The target is the dimerization domain of a bacterial pyridine nucleotide-disulfide oxidoreductase.

Target sequence: MCSSDLSAMPAVVFTDPQAATVGLTEAQARIQGIKADSRTLSLENVPRALANFETAGFIKLVVEKESGRLIGAQILAPEAGEMIQTAVLAIRNRMTVQALADQLFPYLTLVEGLKLCAQTFSKDVKQLSCCAG

Starting minibinder sequence: NPYQVILNVFEDDAEALKEFLRNFAKQQAAKGNGAFAKEFIREVRKAASDNKKYRDALEELLKEI

Structure prediction before any mutation:
């Protein structure tokens, strides 16, 4: 089951903040011939991180450009190891980033930041240069 | 391989990687683990392989600490 799909296997390094990954980076996607897109959200834009005064870090989501399917995530955050599991399940279930942006997340959690990062794809699809910078 | 995980998180941003590892070294030195931190950074540099940007940034950091 999960051992047969190593592309969805998470990895966590318990530094402070923690570093966590699942799936492909943009560079890895390019090597595999996959057209990828990504968005990076600074923790300065994540309300729980602001409330905790722990804003050093970011959430990066990588998608297959044409389908919008989530294919990777890279997180630097206080609870990155807990947060990455949401991305694992999203990738495993072939969710699009739009579907992730539409999910209900618990208010004022660090993992809510994945929803916020996903929302930056939806808003940017209509206006390519809008909030991505 | 935890060193490759660190590299994948920062991907192409060598300055962000350098700042993260500088802070990591400060945290470890405060606990009396400076030698461990230095070795950890050397291992990240080793995992960077042919990425000259990362290698140069980490070499600079190792000279600072």
């Amino acid at each position: 089951m999960c051992s047969s799909d190593l592309s969805a296997m998470p990895a966590v390094v318990f530094t402070d903040p923690q570093a966590a990954t699942v799936g492909l980076t943009e560079a890895q996607a390019r090597i595999q011939g996959i057209k990828a897109d990504s968005r990076t959200l600074s923790l300065e834009n994540v309300p729980r991180a602001l409330a905790n005064f722990e804003t050093a870090g970011f959430i990066k989501l990588v998608v297959e450009k044409e389908s919008g399917r989530l294919i990777g995530a890279q997180i630097l955050a206080p609870e990155a190891g807990e947060m990455i599991q949401t991305a694992v399940l999203a990738i495993r279930n072939r969710m699009t980033v739009q579907a992730l942006a539409d999910q209900l997340f618990p208010y004022l959690t660090l993992v809510e930041g994945l929803k916020l990062c996903a929302q930056t794809f939806s808003k940017d699809v209509k206006q390519l240069s809008c909030c991505a910078g | 391989n935890p060193y490759q995980v660190i590299l994948n998180v920062f991907e192409d941003d060598a300055e962000a990687l350098k700042e993260f590892l500088r802070n990591f070294a400060k945290q470890q030195a405060a606990k009396g683990n400076g030698a461990f931190a230095k070795e950890f950074i050397r291992e990240v540099r080793k995992a960077a392989s042919d990425n000259k940007k990362y290698r140069d940034a980490l070499e600079e950091l190792l000279k600072e600490i």

Every structure and binding effect described here is a computer prediction, not a measurement.

Is predicted binding to the target enhanced by the binder swaps E11Q+F24Q? No, it is diminished, and the starting design remains the current lead. E11, in a binder loop, forms a salt bridge with target K60 and hydrogen bonds to the backbone of target E26 and A27. Q11 instead hydrogen bonds to target K60 and Q74, without the charge pairing. In helix 2, F24 packs against target T15, whereas Q24 bonds to the backbone of target D16. The new hydrogen bonds apparently do not repay the losses, though either swap could be responsible.

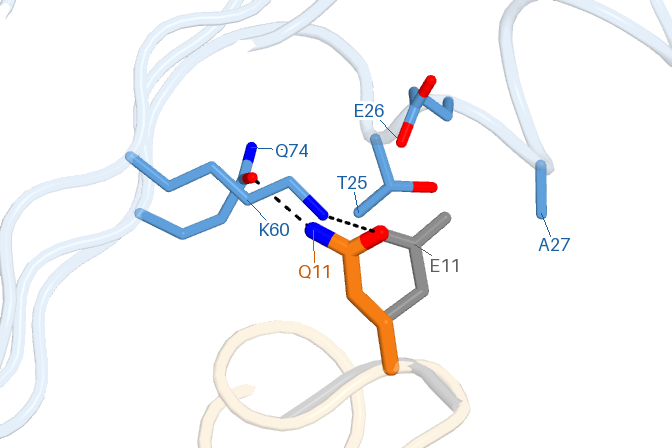
E11Q beside target T25, E26, A27, K60 and Q74, with the old side chain gray, the new one orange and target residues blue. In every panel, a dashed line is a polar contact in that particular model; only those that persist from model to model count as bonds in the text.

Which tag fits the predicted binding of I6A: better, worse or tie? Worse, by a wide margin. I6 in binder helix 1 rests against target V13, and with alanine there the binder cannot be placed with confidence. A lone methyl group is probably too small to maintain this hydrophobic contact.

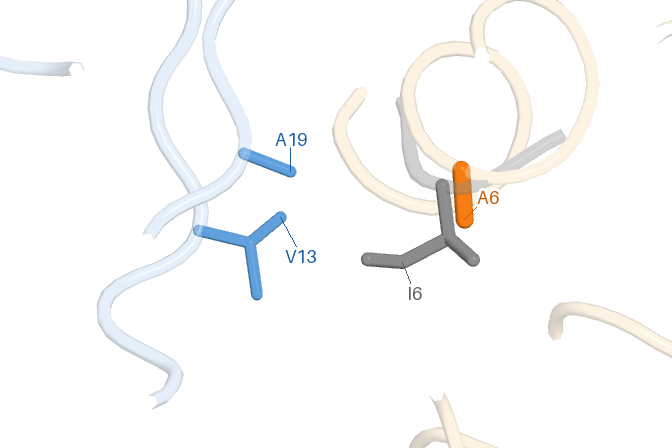
I6A with target V13 and A19.

Is the effect of E11W on modelled affinity enhancing, neutral or detrimental? Detrimental. Tryptophan lies against target A27 but gives up the glutamate's backbone hydrogen bonds and its salt bridge to target K60. Binder V5 also loses contact with target A11. This site seems to reward a charged hydrogen bond acceptor more than a large aromatic surface.

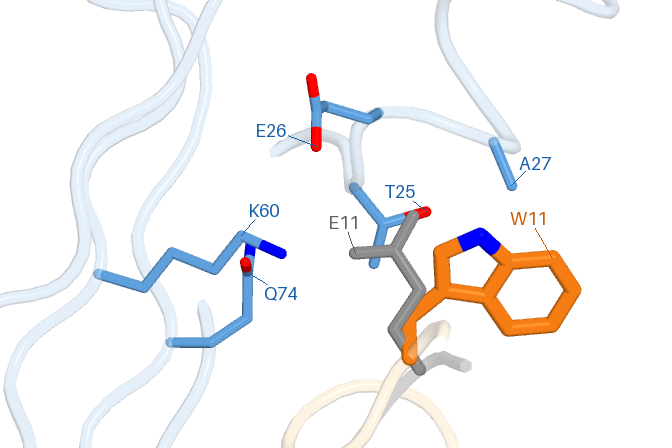
E11W with target T25, E26, A27, K60 and Q74.

What verdict would you give K52Q for binding the target? Neutral; predicted binding is about flat, and the swap is not kept. Position 52 lies in binder helix 4, where neither lysine nor glutamine makes lasting contact with the target, which likely explains the indifference.

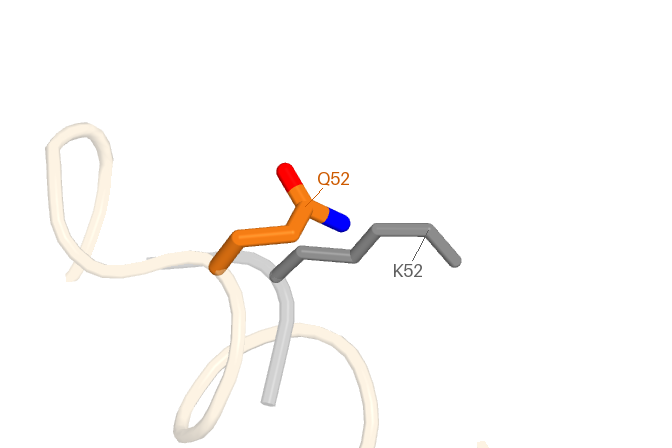
K52Q, with no target residue near enough to be drawn.

After E11D, is the binder expected to attach better than before? Yes, it is, and this design becomes the current lead. Aspartate keeps the salt bridge to target K60 and the bonds to the backbone of target E26 and A27. It adds a hydrogen bond to target T25 and packing against E26, while binder V9 gains contact with target A20. The shorter side chain may seat the loop more snugly, even with the negative charge of target E26 still nearby.

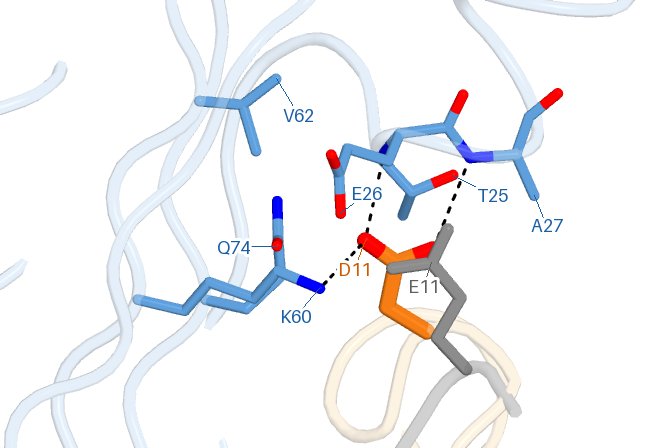
E11D with target T25, E26, A27, K60, V62 and Q74.

Does I6V+D12S enhance computed binding? No, it diminishes it. V6 still meets target V13, and in the binder loop S12 grazes target A27, where D12 grazes both A27 and R30. Elsewhere, binder P2 loses target V13, and binder D11 loses its hydrogen bond to target T25 and its packing against E26. A smaller residue at position 6 may shift helix 1, in keeping with I6A, but the two swaps are not separated here.

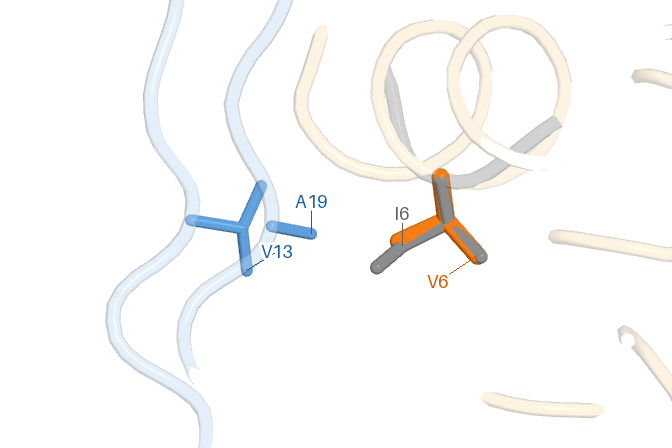
I6V with target V13 and A19.

How would you tag Q27E for predicted binding: better, worse or tie? Worse. Q27 in binder helix 2 hydrogen bonds to the backbone of target D16. Glutamate loses that bond and puts a negative charge near the D16 side chain. Losing the amide's hydrogen bond donor and adding repulsion probably both contribute.

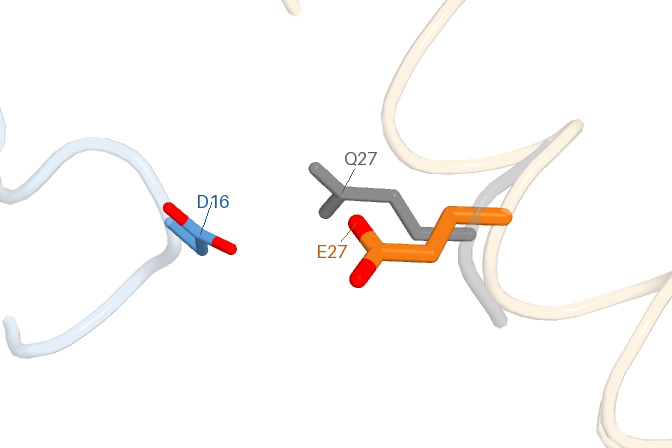
Q27E with target D16.

Would you classify N23K+Q27H as enhancing, neutral or detrimental to predicted affinity? Detrimental, and strongly so. Binder position 23, in helix 2, has no stable contact with the target before or after. H27 has none either, so the bond to the backbone of target D16 disappears. That again suggests a role for glutamine, although the contacts do not fully explain so large a drop, and N23K may share in it.

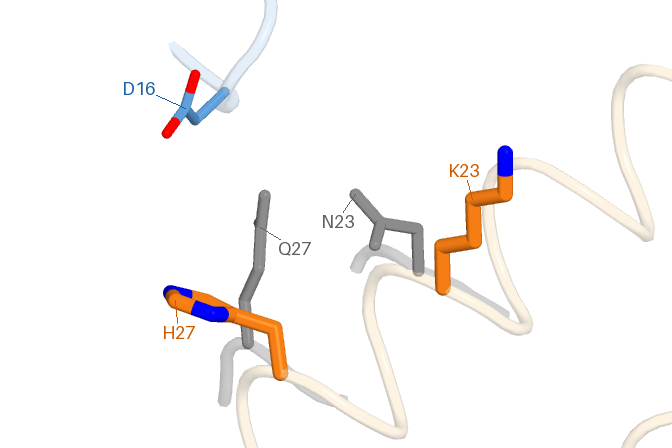
Q27H and N23K with target D16.

What is the verdict on D12G for binding the target? Favourable; predicted binding goes up, and the current lead now carries E11D+D12G. Binder D12 only brushes target A27 and R30, and glycine makes no persistent contact, so the contacts do not explain the gain. Glycine may let the loop adopt a more comfortable shape, or it may help to remove a negative charge beside binder D11.

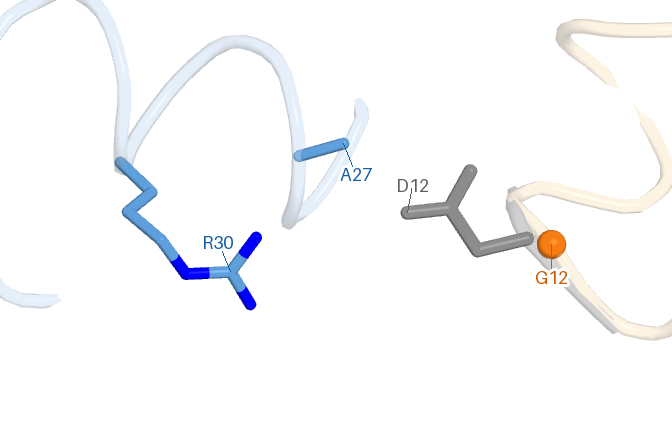
D12G with target A27 and R30.

Could you say whether the binder is predicted to attach better after F24N? No, it attaches less well in the model. The phenylalanine ring in helix 2 covers target T15, while asparagine finds no steady partner. Binder Q27 also loses its bond to the backbone of target D16, which suggests that the ring helps hold this part of the helix against the target.

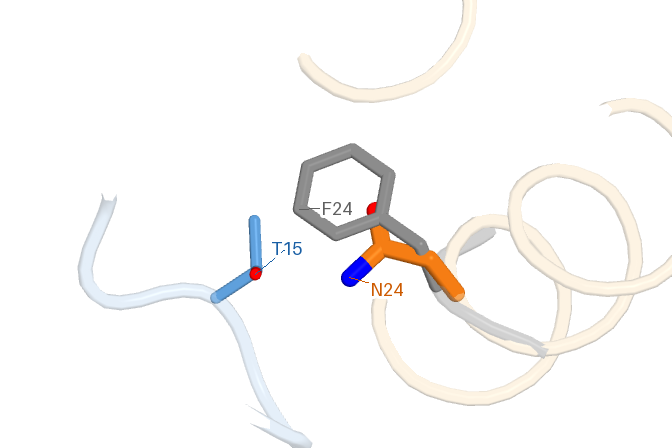
F24N with target T15.

Is modelled binding enhanced by V5T+N8D? Yes, it is enhanced, and both helix 1 swaps join the current lead. Threonine, branched like valine, preserves the packing against target A11 and V13. N8 in the previous lead only skims target T25, Q28 and Q74, whereas D8 settles against T25. That firmer contact could account for the gain, but neither swap is tested alone.

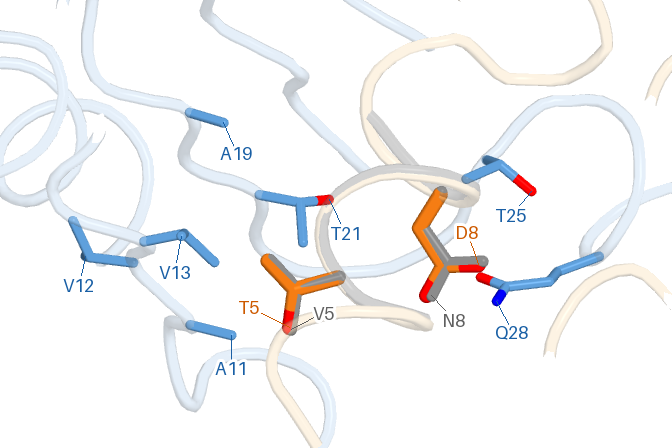
V5T and N8D with target A11, V13, T25, Q28 and nearby residues.

Better, worse or tie: which describes the computed binding of D11N? Worse, and by a lot. In the current lead, D11 packs against target T25, bonds to the backbone of target E26 and pairs with target K60. Asparagine makes only glancing contact with these residues, and binder V9 loses its packing against target A20 and T21. Since asparagine and aspartate are nearly the same size, the result points to the negative charge as the feature that anchors this loop.

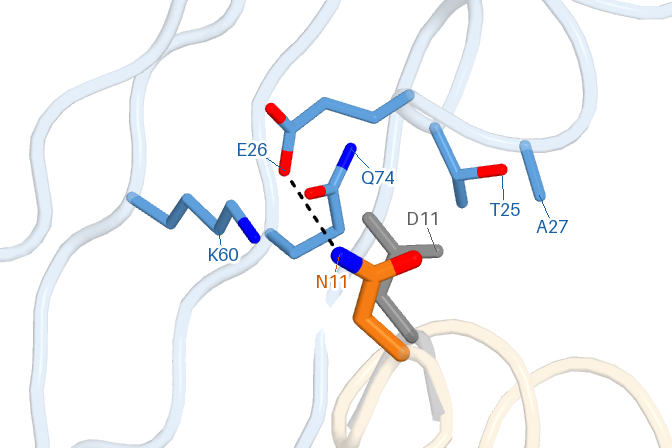
D11N with target T25, E26, A27, K60 and Q74.

How does D8N+D11E affect predicted affinity: is it enhancing, neutral or detrimental? Heavily detrimental. Both swaps restore starting residues. N8 still lies against target T25, and E11 keeps the salt bridge to target K60, even adding hydrogen bonds to target T25 and the A27 backbone. Binder V9, however, loses target A20, the contact it gains with E11D. The longer acid may hold helix 1 slightly away, but the contacts do not account for the size of the loss, and each swap's share is unknown.

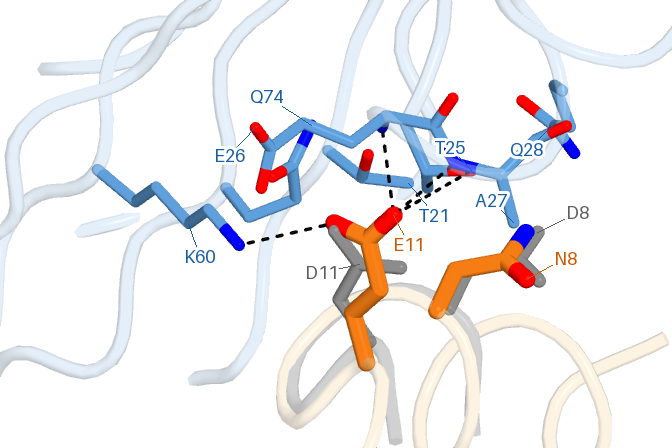
D11E and D8N with target T25, E26, A27, K60 and nearby residues.

What verdict does D11N+F24V earn? Unfavourable; predicted binding goes down sharply. The design has no reliable bound arrangement, so its new contacts cannot be described. It removes both the charge that pairs with target K60 and the ring that covers target T15. D11N alone is already very costly and may be enough to explain this result.

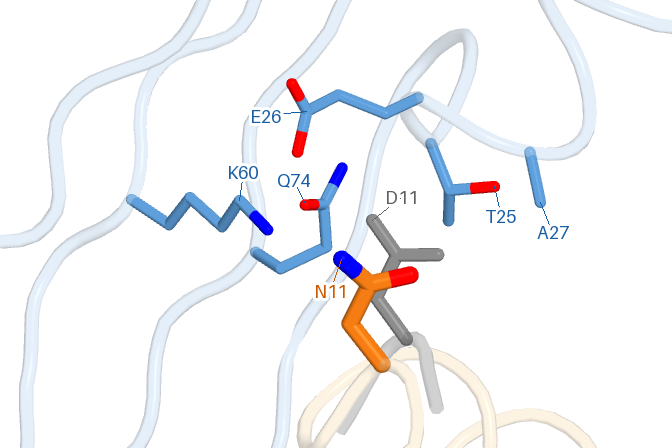
D11N with target T25, E26, A27, K60 and Q74.

With V9F, is the binder expected to attach better than before? No, far less well. V9 in binder helix 1 nestles among target A19, A20, T21 and F58, and with phenylalanine the binder's position becomes uncertain. Both side chains are hydrophobic, so the likely problem is size: a space that suits valine may have no room for a ring.

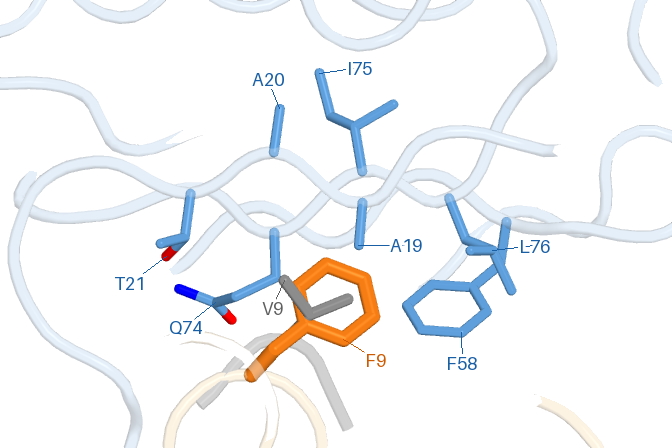
V9F with target A19, A20, T21, F58 and nearby residues.

Does T5W+F20M enhance predicted binding to the target? No, it greatly diminishes it, and no trustworthy complex emerges. In the current lead, T5 sits against target A11 and V13, while F20 in helix 2 lies against target T15 and L76. Tryptophan may crowd the first site, and flexible methionine may be a poor substitute for a flat ring at the second. Either or both could be the cause.

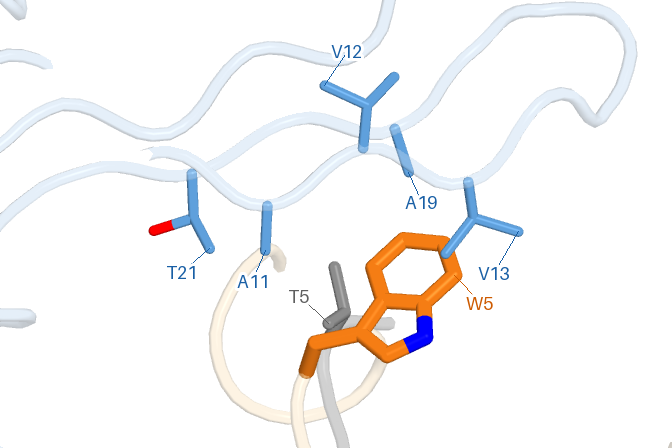
T5W, laid onto the earlier design's pose, with target A11, V12, V13, A19 and T21.

Which tag would you give V9Y+F20H for modelled binding: better, worse or tie? Much worse, with no dependable placement on the target. Tyrosine brings a ring to the site where valine fits against target A19, A20, T21 and F58, plausibly crowding it as phenylalanine may do. Histidine also offers a more polar face to target T15 and L76, though its own effect is not isolated.

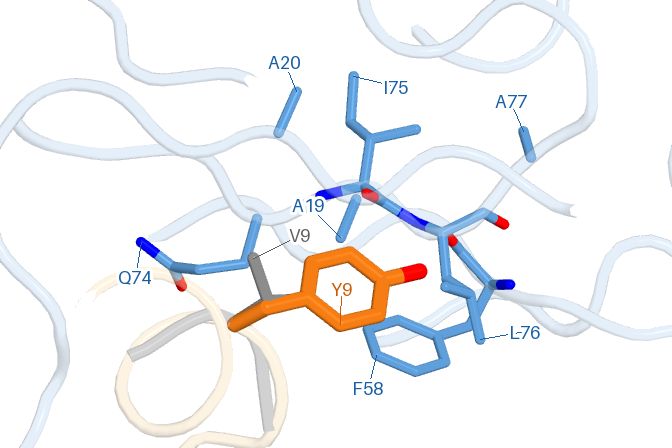
V9Y, laid onto the earlier design's pose, with target A19, A20, F58, L76 and nearby residues.

Is D11H+F24I enhancing, neutral or detrimental for computed affinity? Severely detrimental, and where the binder sits is left unresolved. Histidine cannot supply the negative charge that D11 presents to target K60, and isoleucine lacks the broad ring that F24 lays against target T15. Both positions suffer under earlier single swaps, so both may contribute here.

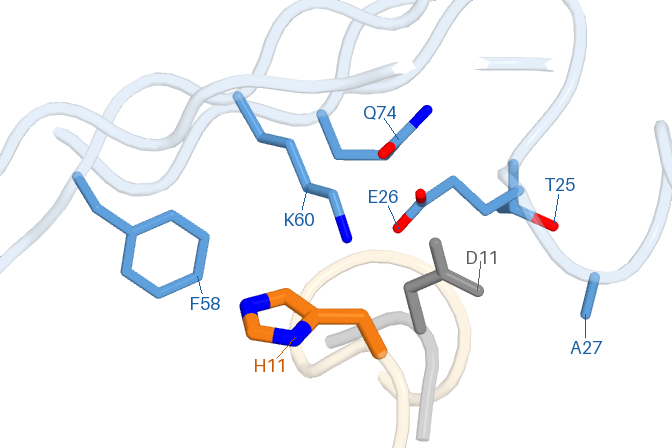
D11H with target T25, E26, A27, F58, K60 and Q74.

The best design overall carries V5T+N8D+E11D+D12G. It is predicted to bind far better than the starting design, and its interface is modelled with confidence.

Final sequence: NPYQTILDVFDGDAEALKEFLRNFAKQQAAKGNGAFAKEFIREVRKAASDNKKYRDALEELLKEI

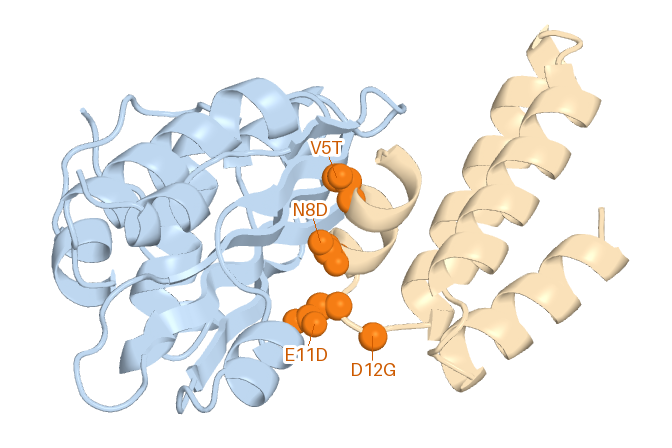
The whole final complex, with the target pale blue, the binder pale orange and the side chains that differ from the start as orange spheres.

The predictions favour a binder that combines close hydrophobic packing with a well-placed charge. Along binder helix 1, P2, T5 and I6 gather around target V13, V9 fits against target A19, A20, T21 and F58, and F10 meets target F58 and L76. Position 6 appears to need the bulk of isoleucine, while position 9 prefers compact valine. Threonine at 5 and aspartate at 8 are favoured as a pair. In the loop, position 11 does best with a short acid that reaches target K60 and the E26 backbone, followed by glycine at 12. On helix 2, the favoured residues are aromatic F20 and F24 against target T15, and Q27 with its amide at the backbone of target D16, although F20 is never varied alone.

The predictions argue against removing the charge at binder position 11, shrinking position 6, putting a ring at 9, replacing the ring at 24 with a small polar group, or bringing an acid to 27 beside target D16. A bulky residue at position 5 is also suspect, on the weaker evidence of a paired swap.